# Editing a nanobody against a DUF4440 protein

We start with a nanobody of 116 residues, lying against a helical patch and neighbouring strands of a DUF4440 domain-containing protein from Desulfovibrionaceae. Every structure and binding effect here is predicted by computer, and none is measured in a laboratory.

Our target: MIDQDNAGKELRDKIEMYRESIIHADKPELAEQVWDTAPETSFIHPRGHERGWEAIRDNFYTKTMANTFSRRELRLTGEPIIHLYGDAAVAEFDWEFTATRRADNGERHTSGRESQIYVRRPGRGWRLVHVHYSGPAATA

Our starting design: QVQLQESGGGLVQPGGSLRLSCAASGDVSSILIMGWYRQSPGKQRELVATISSQGYASHVYSVKGRFTISRENAKNAWYLQMNSLKPEDTGVYYCHALTRSYKDSWGQGTQVTVSS

Predicted starting complex, target first:
Amino acid sequence: MIDQDNAGKELRDKIEMYRESIIHADKPELAEQVWDTAPETSFIHPRGHERGWEAIRDNFYTKTMANTFSRRELRLTGEPIIHLYGDAAVAEFDWEFTATRRADNGERHTSGRESQIYVRRPGRGWRLVHVHYSGPAATA
Amino acid sequence: QVQLQESGGGLVQPGGSLRLSCAASGDVSSILIMGWYRQSPGKQRELVATISSQGYASHVYSVKGRFTISRENAKNAWYLQMNSLKPEDTGVYYCHALTRSYKDSWGQGTQVTVSS
């Protein structure tokens, strides 16, 4: 129980650092402290499926975030749901994203839902090993 | 407002070892993430390793198992132990700090040369 409380807090701190890594996509050390930097790590998003940390860094953080937008904001629209399975955890949350495009200074506003998988690594803490996000659920 | 000073670079043969040190001064309590970057001739500066204020380390895959970042809070210092050095590791190594306000601080750099 004490370990679950500490794990829950550490995971919420990692989700916050994940959020900051997108806002500050030009600061690669933030993402390096969130993600497991292994070739097995993966990220599914509407623009692609990144296999391995280097693809996540280059195609998502550099191309899709830092090079596309001059300003990014990411907000969670509710409390994350976190489930612990020993040294693994699943986090689920909804979000809103606003950004300014470099190409035309236009504003982009999107929302969606996300699942994240974390694994605890000796000496490294909880590390993000997989993300899948999509747009919002269809409304009735 | 954070000042960084590297030391420990030099010339070493392939397979050898070096230990880089970074000493921090100024507003050291503001440091969120401590790290090392390197820049090889003709290439962009690249991240090598980080360690959080809580002691959690991360290394890029190409140095995993050979390089180890560590810290010594009492001295406001962090280190990069570099083993099994290869000619590809040649470059200028910079210590780096990211503050809680997401500001960068950089050292001046220390040369590491791996050659026979």

We number each chain sequentially, without an antibody numbering scheme.

Look first at the target's Glu29, surrounded by binder Ile33, Tyr37, Leu47, Thr50 and His96. On one side, the binder's CDR2 loop makes hydrogen bonds to target Glu32, Gln33, Thr37, Gly123 and Arg127. On the other, CDR3 covers target Glu20, His24, Lys27 and Leu30. Each step edits the best design so far, which we call the parent.

## Step 1

We change binder Val28 to Ile, Ala57 to Pro and Lys103 to Glu. Only Ala57 has steady target contacts, through backbone hydrogen bonds to Gly123 and Arg127.

Per the model, the combination probably enhances recognition of the target, and it becomes the parent. Proline has no amide hydrogen to donate and loses the Gly123 bond, but the Arg127 bond stays, and binder Tyr56 now rests against Gly123. Proline may stiffen CDR2 usefully, though we cannot credit any one edit.

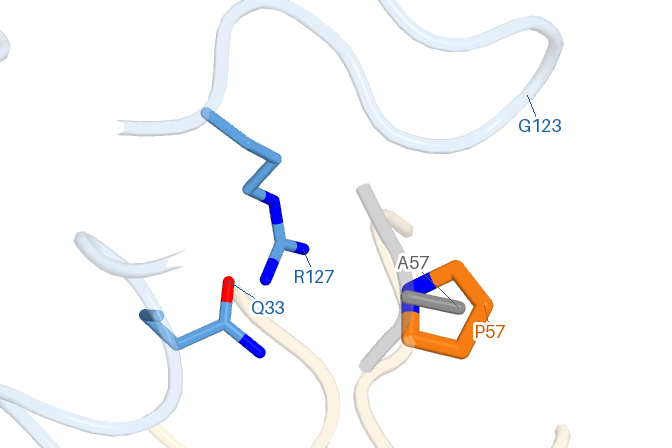
Ala57 to Pro, with the old side chain gray, the new one orange, and target Gln33, Gly123 and Arg127 blue. These views use one predicted model apiece and draw its polar contacts as dashes; the text goes by what most predictions agree on, which may be fewer bonds.

## Step 2

Now take binder Leu98 to Asn. This CDR3 leucine lies against target Lys27 and Leu30.

The predicted outcome is a large loss of engagement, so we keep the parent. The variant cannot be placed reliably, leaving no new contacts to inspect. A polar amide is plausibly a poor partner for Leu30 and the hydrocarbon stem of Lys27.

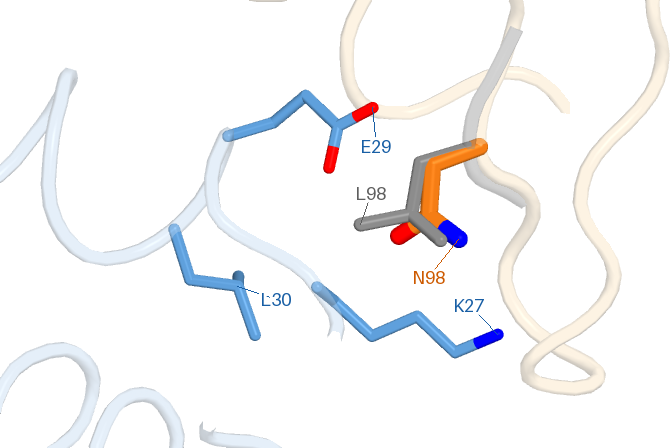
Leu98 to Asn, overlaid on the parent's pose, with target Lys27, Glu29 and Leu30.

## Step 3

In CDR1, we change Ile33 to Arg. The isoleucine nestles among target Glu29, Leu30 and Gln33.

When you put arginine here, predicted affinity falls sharply, and the parent stands. No trustworthy binding arrangement emerges. Even with an acidic neighbour, this spot probably suits a compact, nonpolar side chain better than a long, charged one.

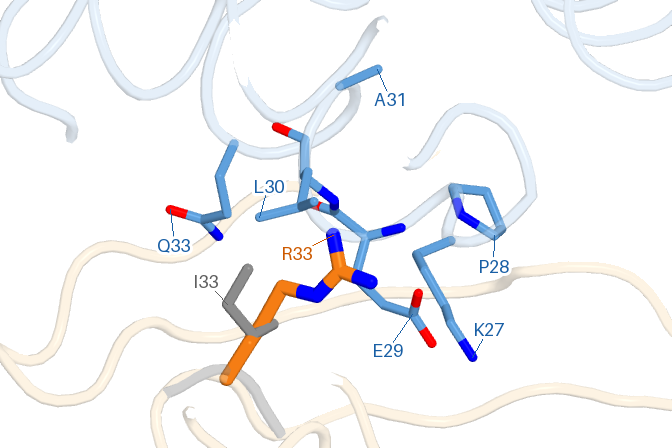
Ile33 to Arg, overlaid on the parent's pose, near target Glu29, Leu30 and Gln33.

## Step 4

Next comes Ser52 to Asp in CDR2, where the serine only grazes target Gln33.

The modelled interface is likely better than the parent's, and we carry Asp52 forward. Aspartate sits more fully against Gln33. Its extra reach may fill space that serine leaves open.

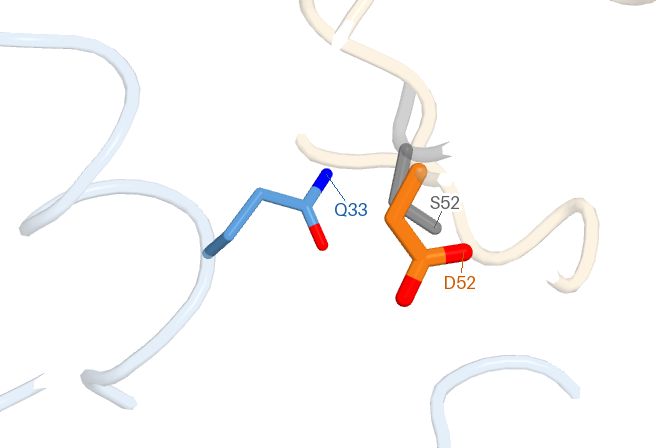
Ser52 to Asp beside target Gln33.

## Step 5

We combine binder Thr50 to Ser, Tyr102 to Asn and Asp104 to Tyr. Thr50 touches target Glu29 and hydrogen-bonds to Gln33. Tyr102 lies across target Glu20, His24 and Leu30, while Asp104 forms a salt bridge with target Lys27.

The model says these edits probably impair recognition severely, and we discard them. It finds no dependable pose. Losing a methyl group, an aromatic ring and a charge pair could each hurt, and this step cannot separate them.

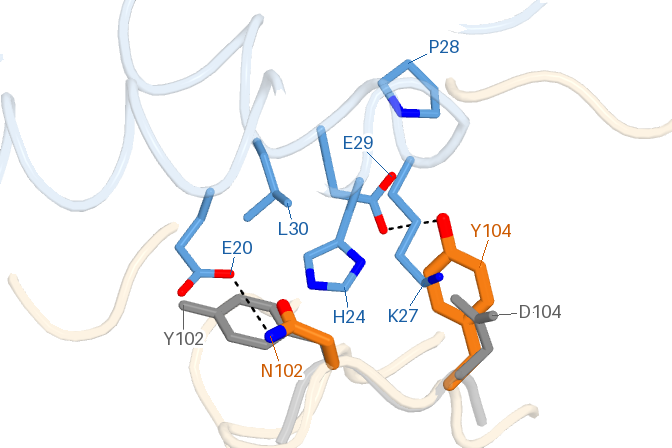
Tyr102 to Asn and Asp104 to Tyr, near target Glu20, His24, Lys27 and Leu30.

## Step 6

Here we change binder Leu98 to Thr. In this parent, the leucine touches target Lys27, Glu29 and Leu30.

The computed outcome is essentially no change in engagement, so leucine stays. Threonine gives up Lys27 and Leu30 but touches Glu29 and hydrogen-bonds to it, while binder His96 loses its own bond there. Binder Leu32 and Ile33 pick up target Met17, and binder Tyr37 picks up target Pro28. These exchanges seem to cancel. Unlike asparagine, threonine offers a methyl group, which may help it fit.

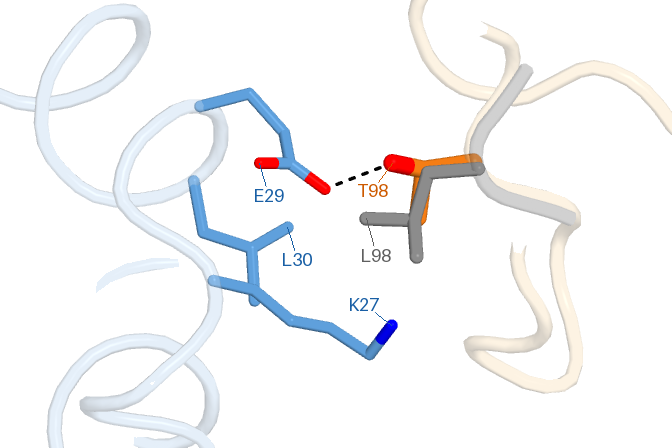
Leu98 to Thr with target Lys27, Glu29 and Leu30.

## Step 7

Consider binder His96 to Ser. The histidine makes a hydrogen bond to target Glu29.

With serine in place, expected affinity roughly holds, and the parent is unchanged. Serine also bonds to Glu29, suggesting that a polar partner for the carboxylate matters more here than the ring does.

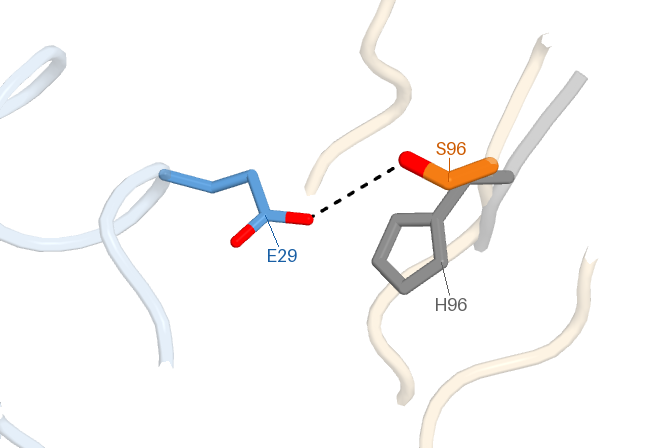
His96 to Ser beside target Glu29.

## Step 8

We change binder Leu32 to Ile, Gln54 to Lys and Tyr102 to Arg. Leu32 brushes target Leu30, Gln54 has no lasting contact, and Tyr102 covers target Glu20, His24 and Leu30.

The predicted interface is likely worse than the parent's, so the edits are dropped. Ile32 still brushes Leu30, and Lys54 just reaches target Glu10. Arg102 forms a salt bridge with Glu20, keeps His24 and bonds through its backbone to target Lys27, but leaves Leu30. Binder Tyr37 and Pro57 gain contact with target Pro28 and Arg124, respectively, while binder His96 loses its bond to target Glu29. Lost aromatic packing may outweigh the new charge pair, though the edits are not separated.

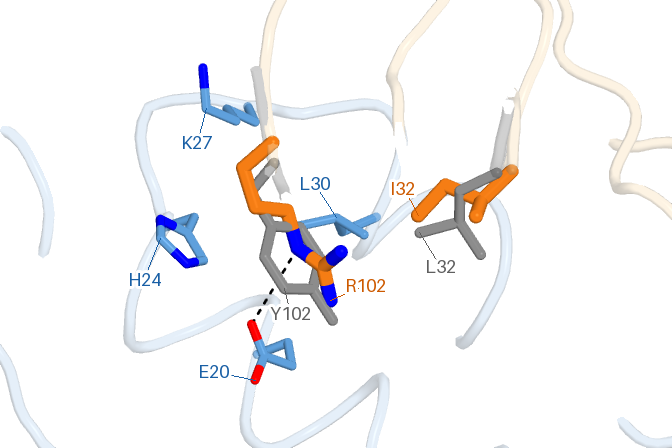
Tyr102 to Arg and Leu32 to Ile, with target Glu20, His24, Lys27 and Leu30.

## Step 9

Now we take binder Thr50 to Asn, Ser58 to Ile and Tyr102 to Phe. Thr50 meets target Glu29 and Gln33, Ser58 hydrogen-bonds to target Glu32, and Tyr102 rests on target Glu20, His24 and Leu30.

According to the model, recognition probably suffers badly, and we stay with the parent. The pose is too uncertain to read. Isoleucine cannot reproduce serine's side-chain hydrogen bond, which is one possible cause among the three edits.

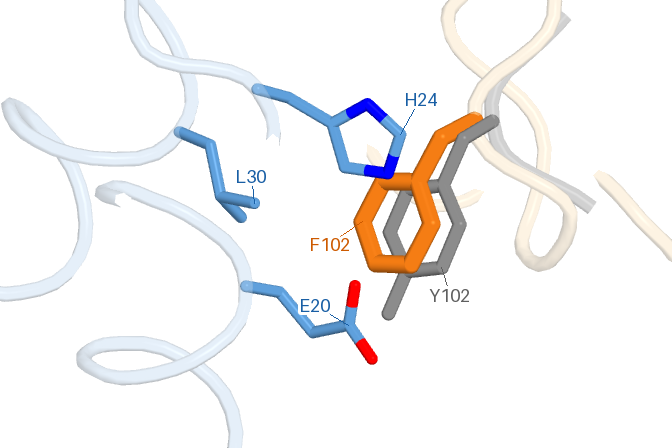
Tyr102 to Phe with target Glu20, His24 and Leu30.

## Step 10

We change binder Leu98 to Met, replacing the side chain that meets target Lys27, Glu29 and Leu30.

The predicted result is a loss of engagement, so Leu98 remains. Methionine touches the same residues, and the contacts do not explain the difference. Perhaps its longer, more flexible chain settles less neatly than leucine or threonine.

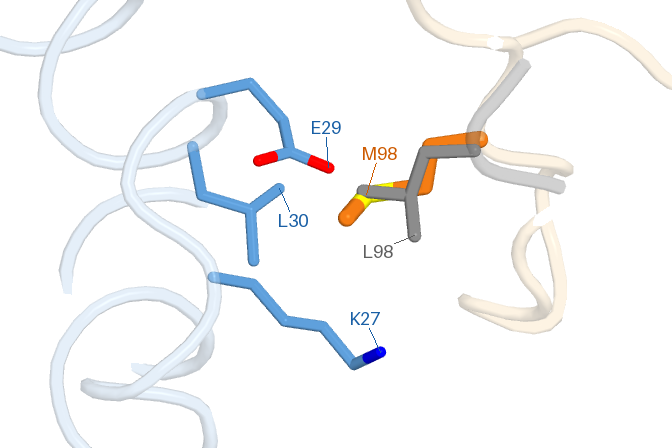
Leu98 to Met with target Lys27, Glu29 and Leu30.

## Step 11

This step brings binder Asp52 to Asn, Pro57 to Val and Tyr102 to Glu. Asp52 touches target Gln33, the Pro57 backbone bonds to target Arg127, and Tyr102 spans target Glu20, His24 and Leu30.

When you make these edits, computed affinity drops steeply, and none is kept. The model cannot settle on a placement. Glutamate near Glu20 could be repelled, and CDR2 could loosen without proline, but neither effect is isolated.

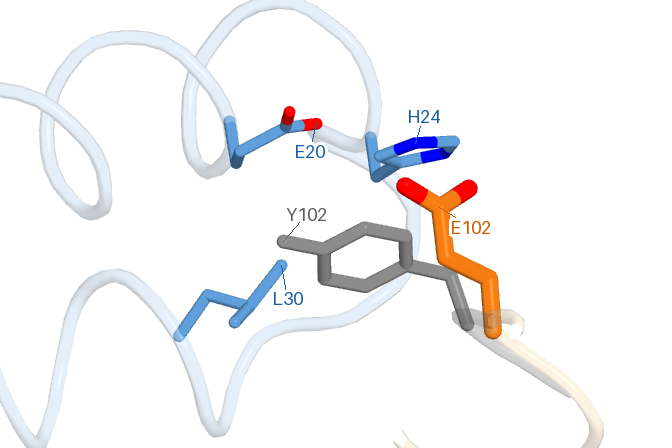
Tyr102 to Glu, overlaid on the parent's pose, with target Glu20, His24 and Leu30.

## Step 12

Take binder His96 to Lys. The histidine's contact is its hydrogen bond to target Glu29.

The modelled interface likely improves on the parent's, and Lys96 goes forward. Lysine lies against Glu29 and forms a salt bridge with it. Binder Asp104 also no longer sits close to that like-charged glutamate. Since neutral serine only matches histidine, the positive charge is a reasonable explanation.

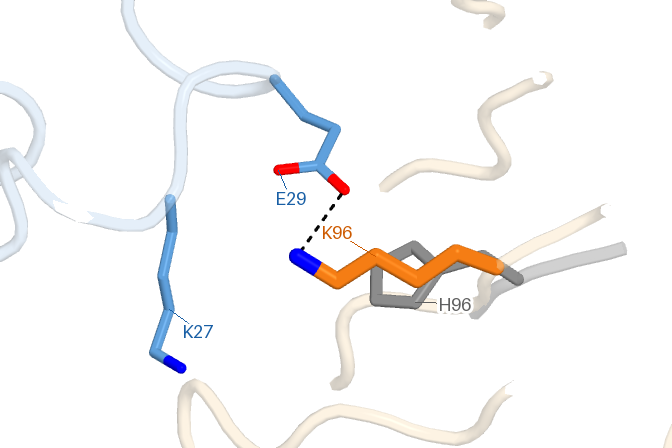
His96 to Lys with target Lys27 and Glu29.

## Step 13

We now try binder Thr50 to Asn alone. Threonine rests against target Glu29 and hydrogen-bonds to Gln33.

Per the model, this probably impairs recognition greatly, so we retain threonine. Asparagine keeps those interactions and even adds packing against Gln33, so the contacts leave the loss unexplained. The site may depend on threonine's compact, branched shape.

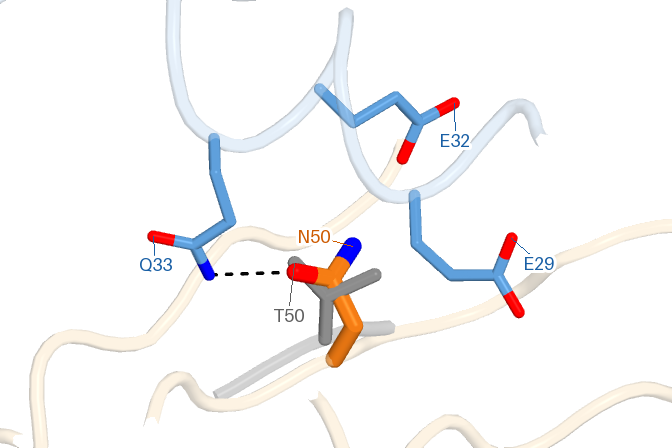
Thr50 to Asn with target Glu29, Glu32 and Gln33.

## Step 14

Next is binder Tyr102 to Phe alone, removing the hydroxyl from the ring that covers target Glu20, His24 and Leu30.

The predicted outcome is about the same engagement, and the parent keeps tyrosine. Phenylalanine preserves those contacts and also touches target Lys27. The ring appears to do the work, with little help from the hydroxyl.

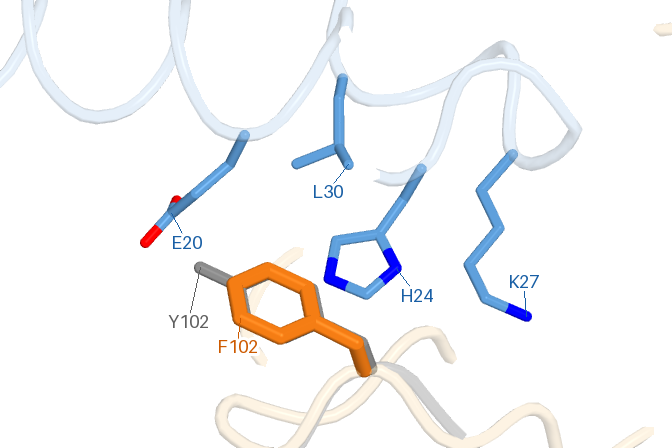
Tyr102 to Phe with target Glu20, His24, Lys27 and Leu30.

## Step 15

We combine binder Asp52 to Asn, Lys96 to His and Tyr102 to Phe. Asp52 meets target Gln33, Lys96 pairs with target Glu29, and Tyr102 covers target Glu20, His24 and Leu30.

With these in the binder, predicted affinity falls, and the parent stays. Asn52 touches and hydrogen-bonds to Gln33, while Phe102 keeps the ring contacts and adds a backbone bond to target Lys27. His96 offers Glu29 a hydrogen bond in place of the salt bridge, and binder Asp104 again sits near that glutamate. Given steps 12 and 14, losing lysine is the likeliest cause, though Asn52 may contribute.

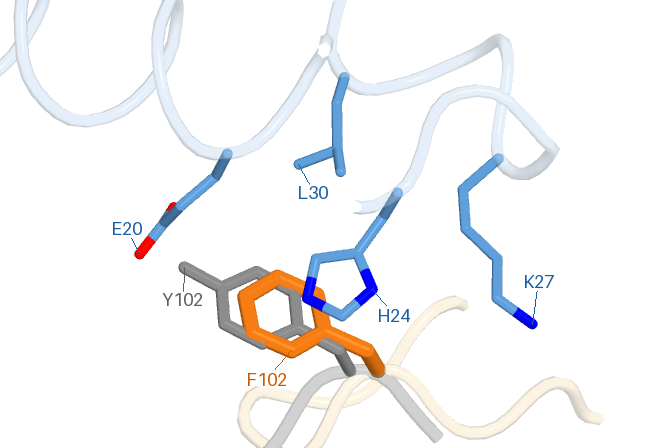
Tyr102 to Phe beside target Glu20, His24, Lys27 and Leu30.

## Step 16

In CDR2, we change Ser58 to Tyr. The serine hydrogen-bonds to the backbone of target Glu32.

The computed interface is likely far worse than the parent's, so serine stays. No reliable pose comes back. Bonding to the target's backbone brings serine close, and there is probably no room for an aromatic ring.

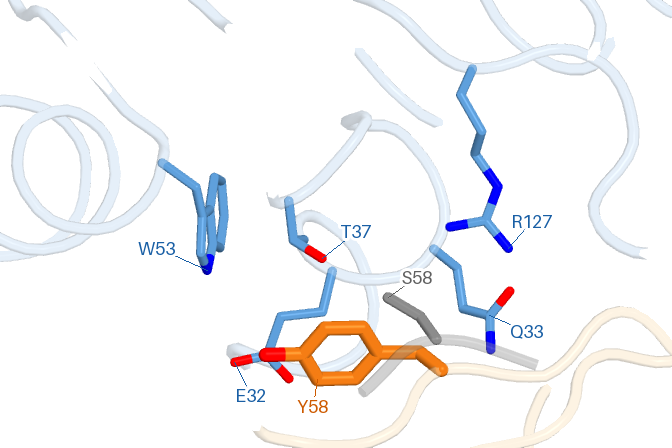
Ser58 to Tyr with target Glu32, Gln33, Thr37, Trp53 and Arg127.

## Step 17

Now we change binder Asp104 to Lys. The aspartate forms a salt bridge with target Lys27.

The model suggests that recognition is strongly impaired, and we keep aspartate. Lys104 loses the bridge and only skims target Asp26. The missing charge pair, perhaps with repulsion from Lys27, is the likely reason.

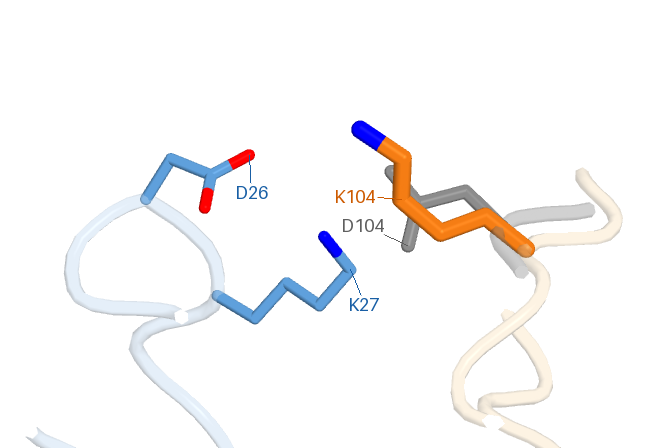
Asp104 to Lys with target Asp26 and Lys27.

## Step 18

We take binder Thr50 to Ser, Ser58 to Phe and Asp104 to Asn. Thr50 contacts target Glu29 and Gln33, Ser58 bonds to the backbone of target Glu32, and Asp104 pairs with target Lys27.

The predicted outcome is a large loss of engagement, and the parent stands. The variant has no convincing placement. Bulk at 58 and the missing negative charge at 104 echo steps 16 and 17, but we cannot apportion the loss.

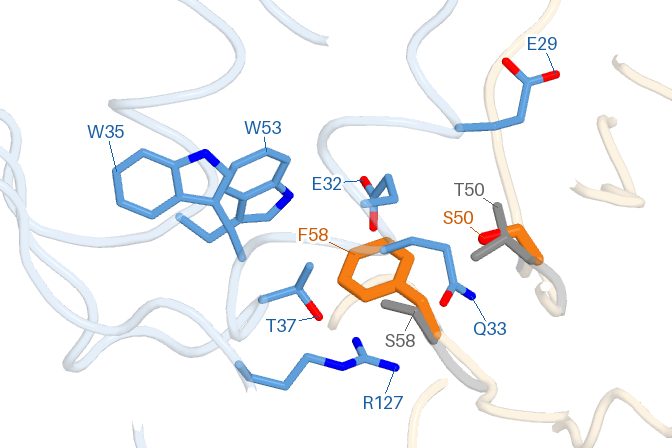
Ser58 to Phe and Thr50 to Ser, overlaid on the parent's pose, near target Glu29, Glu32, Gln33 and Thr37.

## What this target wants

The best design comes from step 12: QVQLQESGGGLVQPGGSLRLSCAASGDISSILIMGWYRQSPGKQRELVATIDSQGYPSHVYSVKGRFTISRENAKNAWYLQMNSLKPEDTGVYYCKALTRSYEDSWGQGTQVTVSS

It carries Val28 to Ile, Ser52 to Asp, Ala57 to Pro, His96 to Lys and Lys103 to Glu. It is predicted to bind far better than the start, and its interface is modelled with confidence.

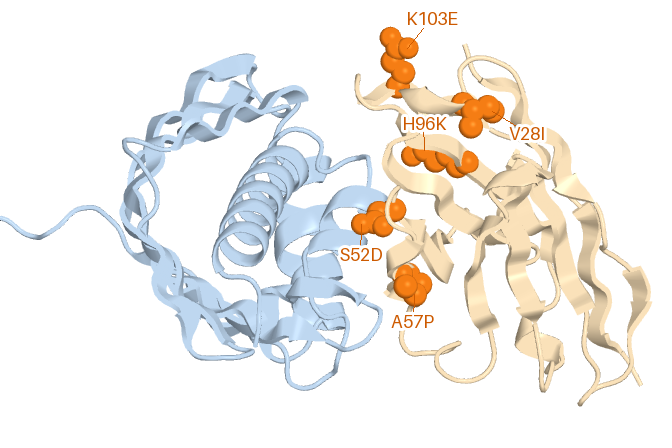
The final complex, with the target pale blue, the binder pale orange and the side chains that differ from the start as orange spheres.

The predictions favor matching charges at the centre: binder Lys96 for target Glu29, and binder Asp104 for target Lys27. Around target Leu30, they favor nonpolar packing from binder Ile33, Leu98 and an aromatic ring at 102. Threonine is tolerated at 98, and either tyrosine or phenylalanine serves at 102.

In CDR2, they favor Thr50 and Asp52 against target Gln33, and little Ser58 against the backbone of target Glu32. Binder Pro57 fits, although its own contribution is never isolated. Binder Tyr37, Leu47, Tyr56, His59 and Tyr61 also carry the interface, but no step tests them.

In the binder, the predictions argue against arginine at 33, asparagine at 50 or 98, methionine at 98, bulk at 58 and positive charge at 104. Giving up the ring at 102 also looks risky, though we see that only alongside other edits.